Side-chain swaps in a minibinder against a DDE Tnp4 domain-containing protein

The target was a DDE Tnp4 domain-containing protein from Cucujiformia.

Target sequence, possibly a single domain: MGMHESTACRVIARVSRILAGLYKNFVKLPQPEEIVHIQTEFYQIAKFPRVIGAVDGTHMKIQSPGGDDAEVFRNRKGWFSINTQIICDANLNLLDVVARWPGSTHDNTIFNNCVVRRKFEQGNFPNCILLGMSLFF

Starting minibinder: SRAEEDKLVAQTLLNFLNANEKYAKEKGLPESKLLIANRKNAKKRAREVIEAPEKEVAKRFGEFMKAMEPFMAEAMALHGIAMEEFQASFLRSL

Predicted structure:
């Protein structure tokens, strides 16, 4: 390699911090001090009070994965997908993403098994509402 | 020097992007057109840092970091836990 050992250590540390920071910056639930602002933005747009996020499902098209289990990825419209749950604020910033379920999976199964549902059940977001999946409250 | 270190970081992240593409193919992970495009753009920006004259490196590195954001977002959305496992494995290999 020819690279000095202390330089290699600094590069590895910087790469580690960059990757960790990119992950954290893109998928985060709101901090307590952000909640009122998010609720205000939703109220201005849709007149729904106390909303902090909108839950939506979307199918990410994939090539057939092949093998015996390929058909679990076929959605109701006949093409292969990952059924992806997204939670966004009023400005479409991502609050949470679940993108590991095959296209045949029902939306309520995804929500029932997601971390955000658990945090709401634990009381982490008092007086807060998620739109789009009202059956989950 | 800072510019030399930035180029080494960009090269390491280019290796990360190439390894991610190979990992996704080997594991049969789903790939969207958006993920493919974002990975390709991030690789392009990494190469621009590596090839830049010293006085331009900082600017190109900033552009490269901005290109990494949409790649990471789509990869996390589409691959989920597999992306976390890949990152851990890559860092261990350094």
């Amino acid at each position: 390699m020819g690279m000095h050992e202390s330089t290699a250590c600094r590069v590895i540390a910087r790469v580690s911090r960059i990757l960790a920071g990119l992950y954290k910056n893109f998928v985060k639930l709101p901090q307590p001090e952000e909640i009122v602002h998010i609720q205000t933005e939703f109220y201005q747009i849709a007149k729904f009070p106390r909303v902090i996020g909108a839950v939506d499902g979307t199918h990410m098209k994939i090539q057939s994965p092949g093998g015996d289990d390929a058909e679990v990825f076929r959605n109701r419209k006949g093409w292969f997908s990952i059924n992806t749950q997204i939670i966004c604020d009023a400005n479409l910033n991502l609050l949470d993403v679940v993108a590991r379920w095959p296209g045949s999976t029902h939306d309520n199964t995804i929500f029932n098994n997601c971390v955000v549902r658990r945090k709401f059940e634990q009381g982490n977001f008092p007086n807060c509402i998620l739109l789009g999946m009202s059956l989950f409250f | 020097s800072r510019a030399e270190e930035d180029k080494l970081v960009a090269q390491t992240l280019l290796n990360f992007l190439n390894a991610n593409e190979k990992y996704a193919k080997e594991k049969g992970l789903p790939e969207s057109k958006l993920l493919i495009a974002n990975r390709k753009n991030a690789k392009k920006r990494a190469r621009e840092v590596i090839e830049a004259p010293e006085k331009e490196v900082a600017k190109r590195f900033g552009e490269f970091m901005k290109a990494m954001e949409p790649f990471m977002a789509e990869a996390m959305a589409l691959h989920g836990i597999a992306m976390e496992e890949f990152q851990a494995s890559f860092l261990r290999s350094l």

All structures and binding outcomes here were predicted by computation, and none was measured in an experiment.

The first trial changed the binder's glutamate 5 and glutamate 31 to aspartate, which was predicted to leave affinity about the same. In the first helix, Glu5 had formed salt bridges with target Arg10 and Arg14, and the shorter aspartate reached only Arg10. Loop position 31 had no steady contact, while binder Ile81 and Glu84 gained contacts with target Ile86 and Val97, respectively. The starting design remained the reference, the best design so far and the basis for the next trial.

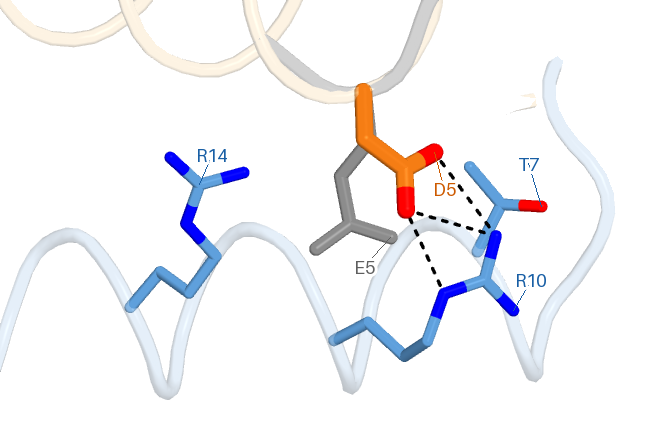
Glutamate 5 to aspartate near target Arg10 and Arg14, with the old side chain gray, the new one orange and target residues blue. Throughout, dashed lines are the polar contacts of just the one model drawn; only those that persist from model to model count as bonds in the text.

Applied to the reference, lysine 43 to isoleucine, glutamate 84 to alanine and glutamate 85 to phenylalanine favored predicted binding. In the binder's fourth helix, Glu84 had only grazed target Tyr23, whereas alanine settled against Tyr23 and Val97. Glu85 had lacked a steady partner, but phenylalanine met target Met60, Ile62 and Ile82. Position 43 stayed out of contact. Replacing charges beside nonpolar target surface probably helped, although no swap was tested alone. All three entered the reference.

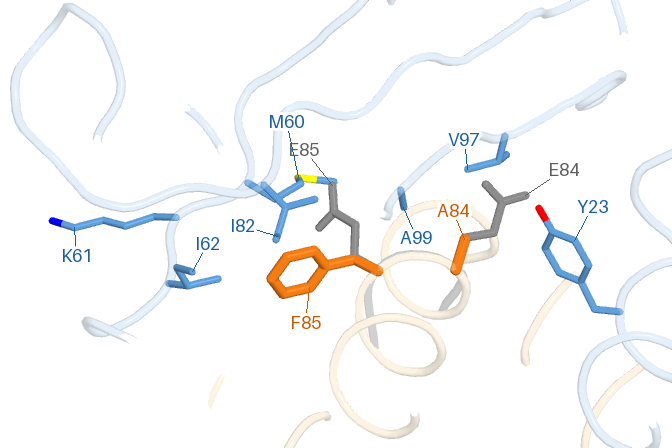
Glutamate 85 to phenylalanine and glutamate 84 to alanine, with target Tyr23, Met60, Ile62, Ile82 and Val97.

For the binder carrying alanine 73 to isoleucine and phenylalanine 85 to serine, modelled association was disfavored relative to the reference. Serine kept target Met60 but lost Ile62 and Ile82. In the third helix, isoleucine only brushed target Phe26, against which the smaller alanine had rested. Either loss of nonpolar contact could have mattered.

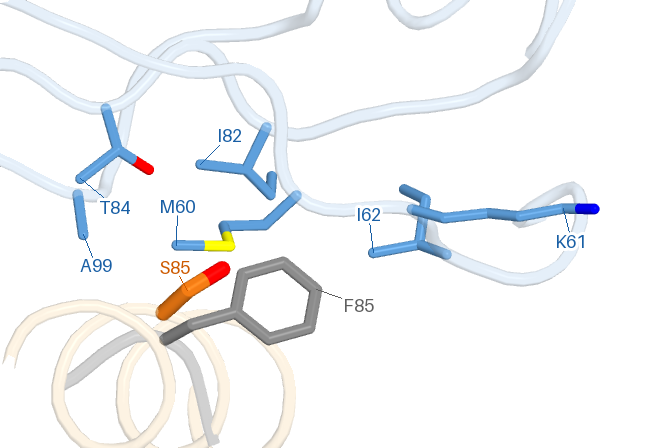
Phenylalanine 85 to serine, with target Met60, Ile62 and Ile82.

Next came glutamate 5 to isoleucine with phenylalanine 85 to tyrosine, which worsened predicted binding. Isoleucine gave up the salt bridges to target Arg10 and Arg14 for glancing contacts. Tyrosine lay against target Met60, Lys61 and Ile62 and hydrogen-bonded to the backbone of Lys61 and Ile62, but lost Ile82. The new hydrogen bonds apparently did not repay the combined losses.

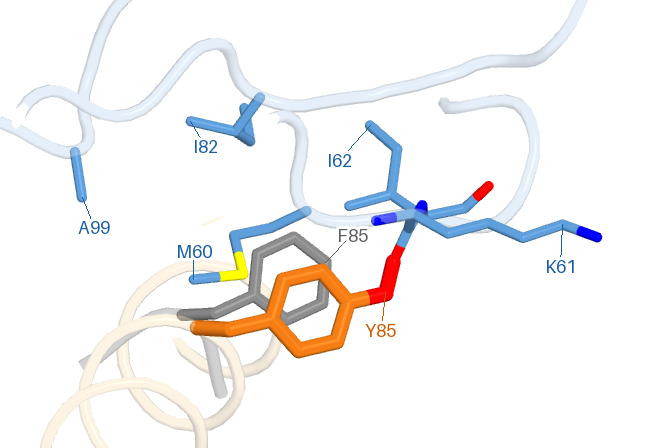
Phenylalanine 85 to tyrosine, with target Met60, Lys61, Ile62 and Ile82.

The variant with leucine 13 to aspartate and methionine 76 to serine was expected to bind far less tightly than the reference. Binder Leu13 had nestled among target Val15, Ile18 and Leu19, and binder Met76 against target Tyr23 and Phe26. The variant could not be placed reliably, so its contacts were unknown. Burying a charge is costly, which made aspartate a plausible cause, though serine also removed nonpolar bulk.

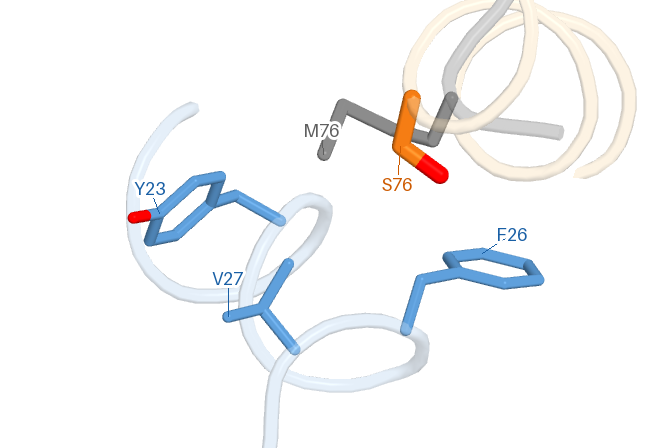
Methionine 76 to serine, overlaid on the reference pose near target Tyr23 and Phe26.

Swapping alanine 19 to glycine, glutamate 51 to asparagine and phenylalanine 85 to glutamate compromised predicted affinity. Binder positions 19 and 51 had no steady target contact before or after, while glutamate at 85 lost the ring's contacts with target Met60, Ile62 and Ile82. That loss offered the simplest explanation, although glycine can also destabilize a helix.

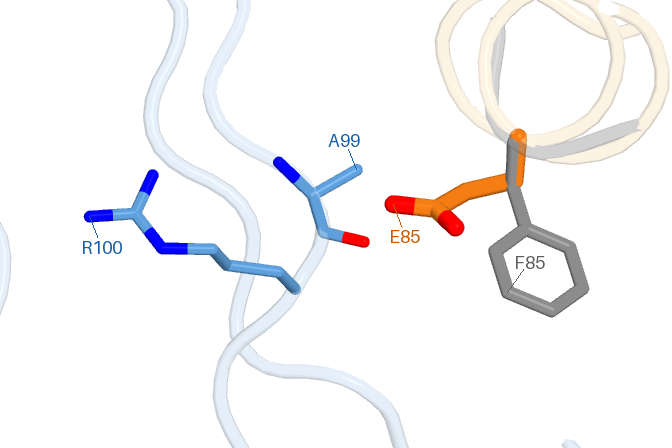
Phenylalanine 85 to glutamate, with target Ala99 and Arg100.

Introduced into the reference, valine 9 to phenylalanine, alanine 73 to phenylalanine and alanine 84 to leucine strongly disfavored modelled binding. Val9 had contacted target Val11 and Arg14, the alanine at 73 target Phe26, and the alanine at 84 target Tyr23 and Val97. No dependable pose emerged. Each swap enlarged a side chain already touching the target, so crowding was a reasonable suspicion.

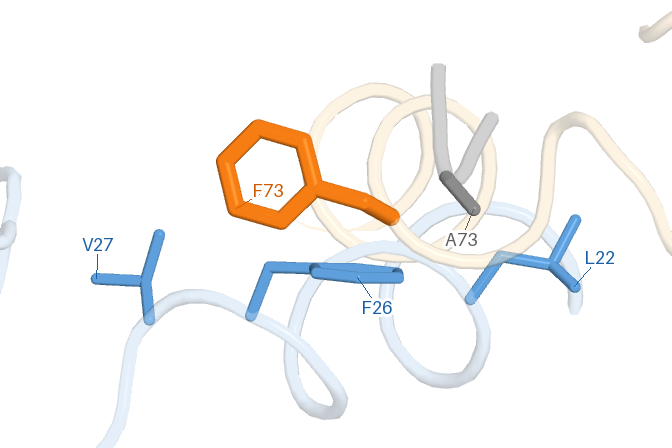
Alanine 73 to phenylalanine, overlaid on the reference pose near target Leu22, Phe26 and Val27.

With glutamate 26 to serine, isoleucine 81 to glutamate and alanine 84 to glutamine, the binder's predicted association was weaker than the reference's. Binder Glu26 had made no lasting contact, but Ile81 had lain against target Met60, Ile86 and Leu94, and Ala84 against target Tyr23 and Val97. The new arrangement was uncertain, though charged or polar groups probably suited this largely nonpolar surface poorly.

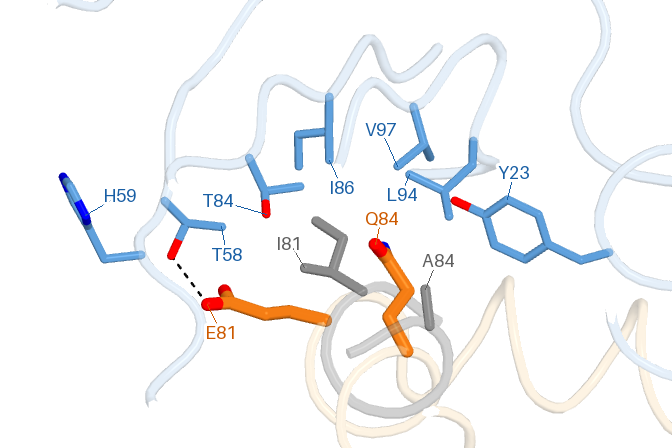
Isoleucine 81 to glutamate and alanine 84 to glutamine, with target Tyr23, Ile86, Leu94 and Val97.

The next trial combined phenylalanine 16 to histidine, glutamate 69 to lysine and isoleucine 81 to valine, which left predicted binding about level. Histidine still touched target Leu19, and lysine still touched target Leu22 despite the reversed charge. Valine kept target Met60 and Ile86 but lost Leu94. Preserving most contacts may have explained the tolerance, and the reference stayed unchanged.

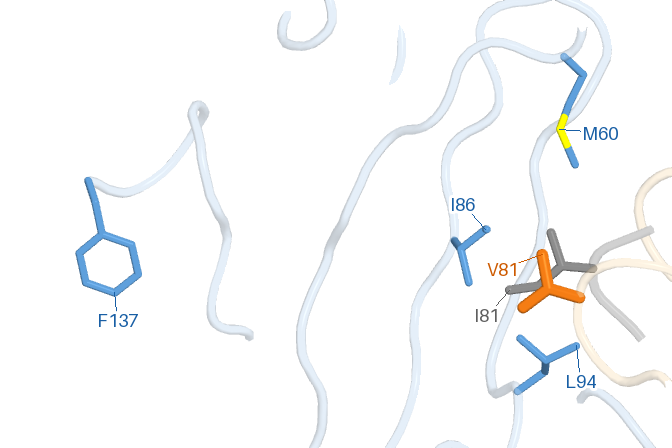
Isoleucine 81 to valine, with target Met60, Ile86 and Leu94.

Taken together, valine 9 to aspartate, methionine 72 to isoleucine and phenylalanine 85 to tyrosine were expected to make binding far looser. In the reference, the valine had met target Val11 and Arg14, the methionine target Leu22, and the phenylalanine the patch around target Met60. The variant had no trustworthy placement. A charge beside target Val11 may have been costly even with Arg14 nearby, but the other swaps could have contributed.

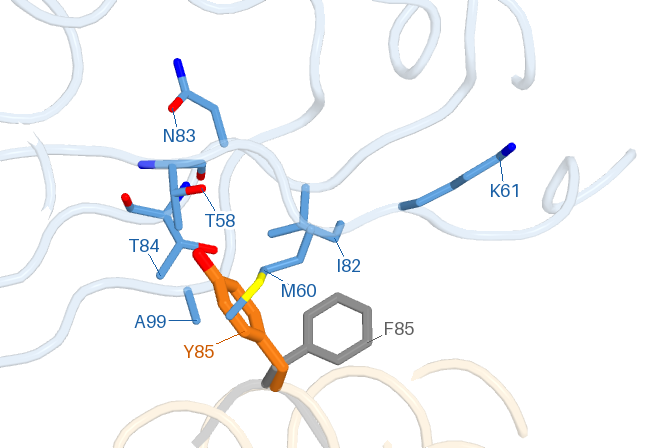
Phenylalanine 85 to tyrosine, overlaid on the reference pose near target Met60, Lys61 and Ile82.

Changing glutamate 69 to phenylalanine and glutamine 87 to methionine boosted predicted affinity. Phenylalanine kept the contact with target Leu22 and added Asn25 and Phe26, while methionine kept target Leu19 and added Tyr23. Elsewhere, binder Phe90 gained target Leu19, and binder Met76 lost target Tyr23. Both swaps seemed to extend nonpolar coverage of the target's helical face, and both were carried into the new reference.

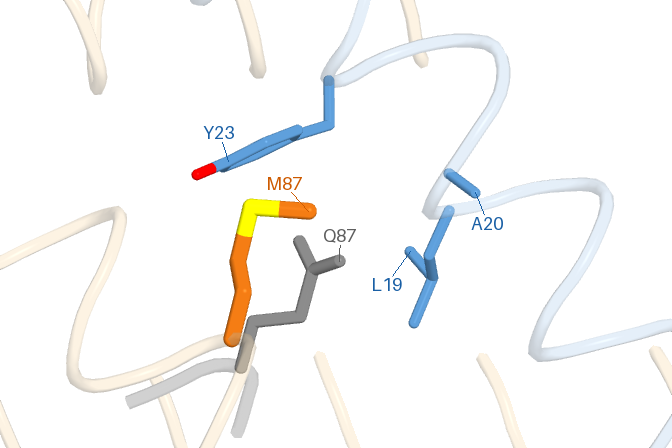
Glutamine 87 to methionine, with target Leu19, Ala20 and Tyr23.

Applied to this reference, phenylalanine 69 to glutamate, isoleucine 81 to glycine and phenylalanine 85 to glutamate greatly disfavored predicted binding. The swaps removed the ring covering target Leu22, Asn25 and Phe26, the side chain meeting target Ile86, and the ring against target Met60 and Ile82. The resulting pose was unreliable, plausibly because so much hydrophobic surface disappeared at once.

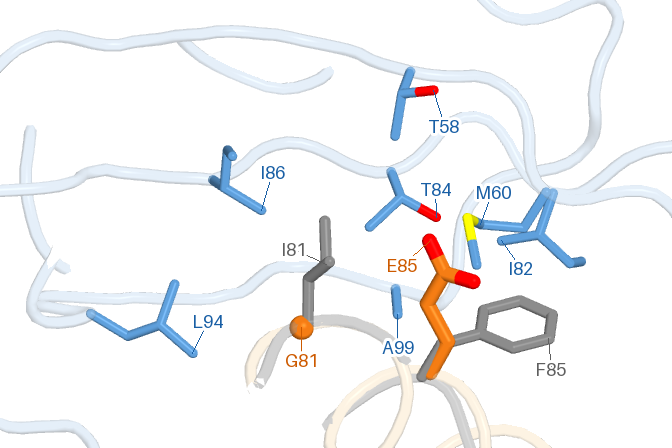
Phenylalanine 85 to glutamate and isoleucine 81 to glycine, overlaid on the reference pose near target Met60, Ile82 and Ile86.

For the binder carrying glutamate 5 to aspartate and leucine 94 to valine, computed association was on par with the reference. Aspartate again kept the salt bridge to target Arg10 and lost Arg14, suggesting that this link to Arg14 was dispensable. At the binder's tail, valine touched target Ile12 as leucine had. Neither swap was kept.

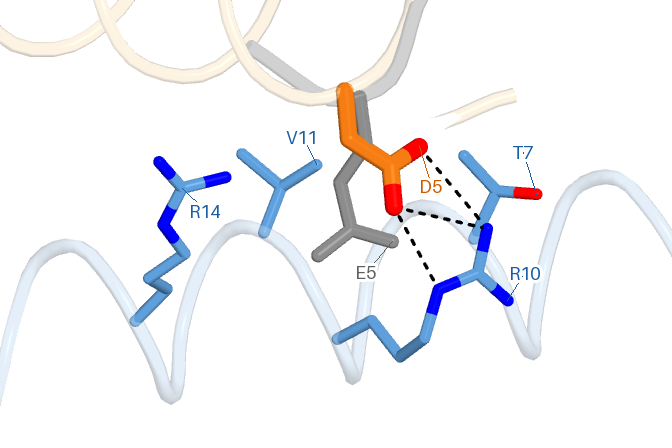
Glutamate 5 to aspartate, with target Arg10, Val11 and Arg14.

Then came aspartate 6 to asparagine, alanine 73 to methionine and phenylalanine 90 to leucine, which sharply worsened predicted binding. The aspartate had formed a salt bridge with target Arg14, the alanine had sat against target Phe26, and the phenylalanine had met target Leu19. Without a reliable model of the complex, lost charge pairing, crowding and the missing ring all remained possible causes.

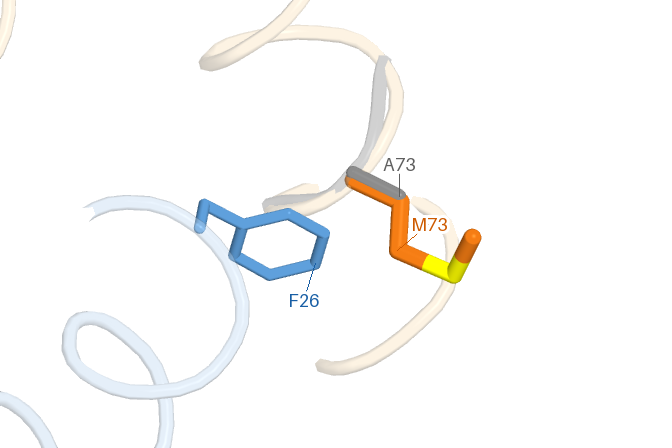
Alanine 73 to methionine, overlaid on the reference pose beside target Phe26.

The variant with glutamate 5 to asparagine, methionine 65 to glutamate and alanine 88 to leucine was predicted to bind far more tightly than the reference. Ala88 had only skimmed target Ala99, whereas leucine reached target Tyr23 and Val97. Asparagine traded the salt bridges for a hydrogen bond to target Arg14, and glutamate retained little of methionine's contact with target Ile18. Binder Phe61 gained target Arg14, while binder Ala84 lost target Val97. Leucine filling spare nonpolar space was an appealing explanation, but the trial did not isolate it. All three swaps joined the reference.

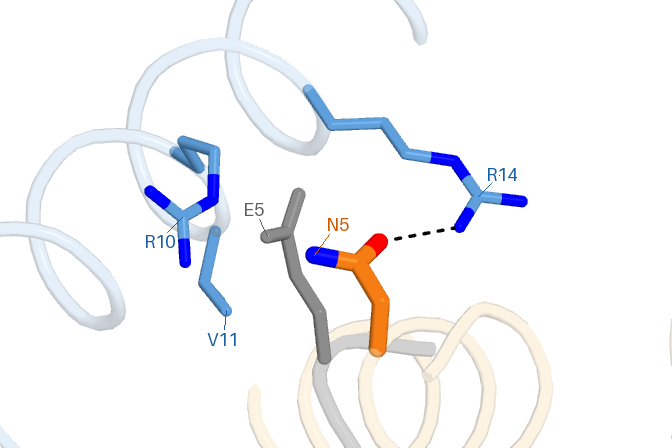
Glutamate 5 to asparagine, with target Arg10, Val11 and Arg14.

Swapping methionine 72 to leucine, alanine 73 to serine and phenylalanine 85 to leucine severely compromised predicted affinity. Leu72 kept target Leu22 but lost Phe26, which the serine still touched. Leu85 kept target Met60 but lost Ile82 and Ala99, and binder Met68 parted from target Leu22. New contacts from binder Ile81 and Arg92 apparently did not compensate, suggesting that reach and shape mattered as well as hydrophobicity.

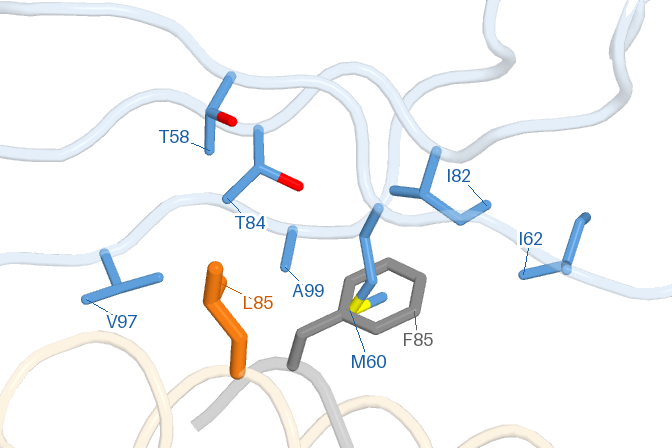
Phenylalanine 85 to leucine, with target Met60, Ile82 and Ala99.

Made in the reference, arginine 92 to serine and leucine 94 to isoleucine strongly disfavored computed binding. Arginine had hydrogen-bonded to the backbone of target Ala99 and leaned on Arg100, whereas serine merely grazed target Ile62. Isoleucine preserved the contact with target Ile12. Binder Phe85 also lost target Ile82 and Ala99, and binder Leu88 lost target Tyr23, so the arginine may have helped seat the fourth helix.

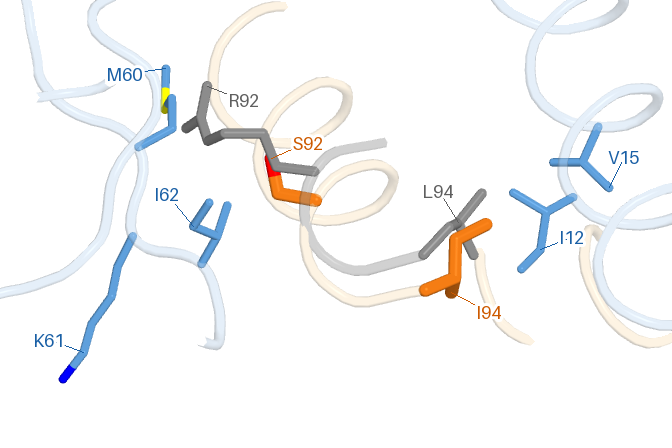
Leucine 94 to isoleucine and arginine 92 to serine, with target Ile12 and Ile62.

For the binder carrying isoleucine 81 to proline, alanine 84 to lysine and leucine 88 to lysine, predicted association fell far below the reference's. Ile81 had contacted target Ile86, and Leu88 target Tyr23 and Val97, which binder Ala84 also lightly touched. The variant's position could not be established. Proline may have distorted the helix, while the lysines probably brought charge to a nonpolar surface.

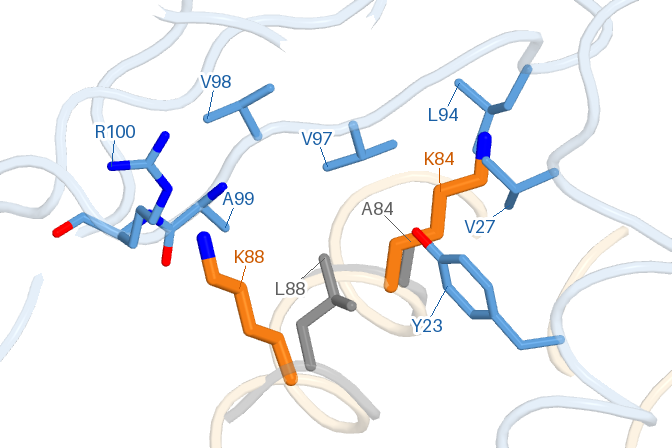
Leucine 88 to lysine and alanine 84 to lysine, overlaid on the reference pose near target Tyr23, Leu94 and Val97.

The best design came from the fifteenth trial and was predicted to bind far better than the start, with a confidently modelled interface. Its new residues were Asn5, Ile43, Glu65, Phe69, Ala84, Phe85, Met87 and Leu88.

Final sequence: SRAENDKLVAQTLLNFLNANEKYAKEKGLPESKLLIANRKNAIKRAREVIEAPEKEVAKRFGEFEKAMFPFMAEAMALHGIAMAFFMLSFLRSL

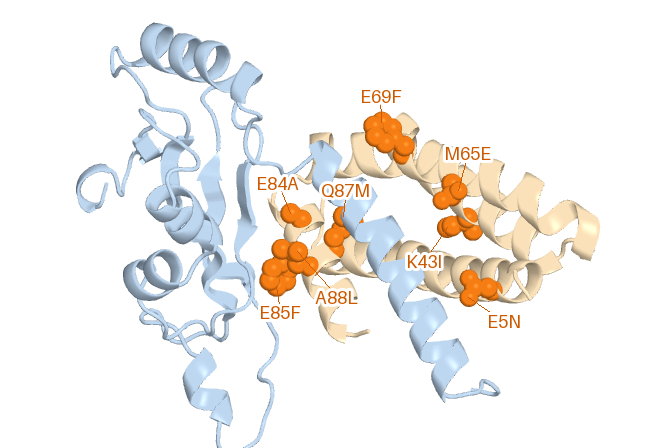
The final complex, with the target pale blue, the binder pale orange and side chains differing from the start as orange spheres.

Overall, the predictions favored broad nonpolar coverage of the target's helical face. Binder Val9 and Leu13 covered the stretch from target Val11 to Leu19, while binder Phe69, Met72, Met87 and Phe90 supplied rings and flexible chains around target Leu19, Leu22, Tyr23 and Phe26. On the target's strands, they favored an aliphatic residue at binder position 81 against target Ile86, phenylalanine at 85 against target Met60 and Ile82, and leucine at 88 against target Val97. The best design also kept small alanines at 73 and 84, Asp6 paired with target Arg14, and Arg92 reaching the backbone of target Ala99. Binder position 5 accepted glutamate, aspartate or asparagine.

The predictions disfavored designs with charges at binder positions 9, 13, 81, 84, 85 or 88, bulk at 73 or 84, serine at 92, or any tested replacement for Phe85. Because the swaps came in groups, these preferences remained inferences about each position's share in predicted binding.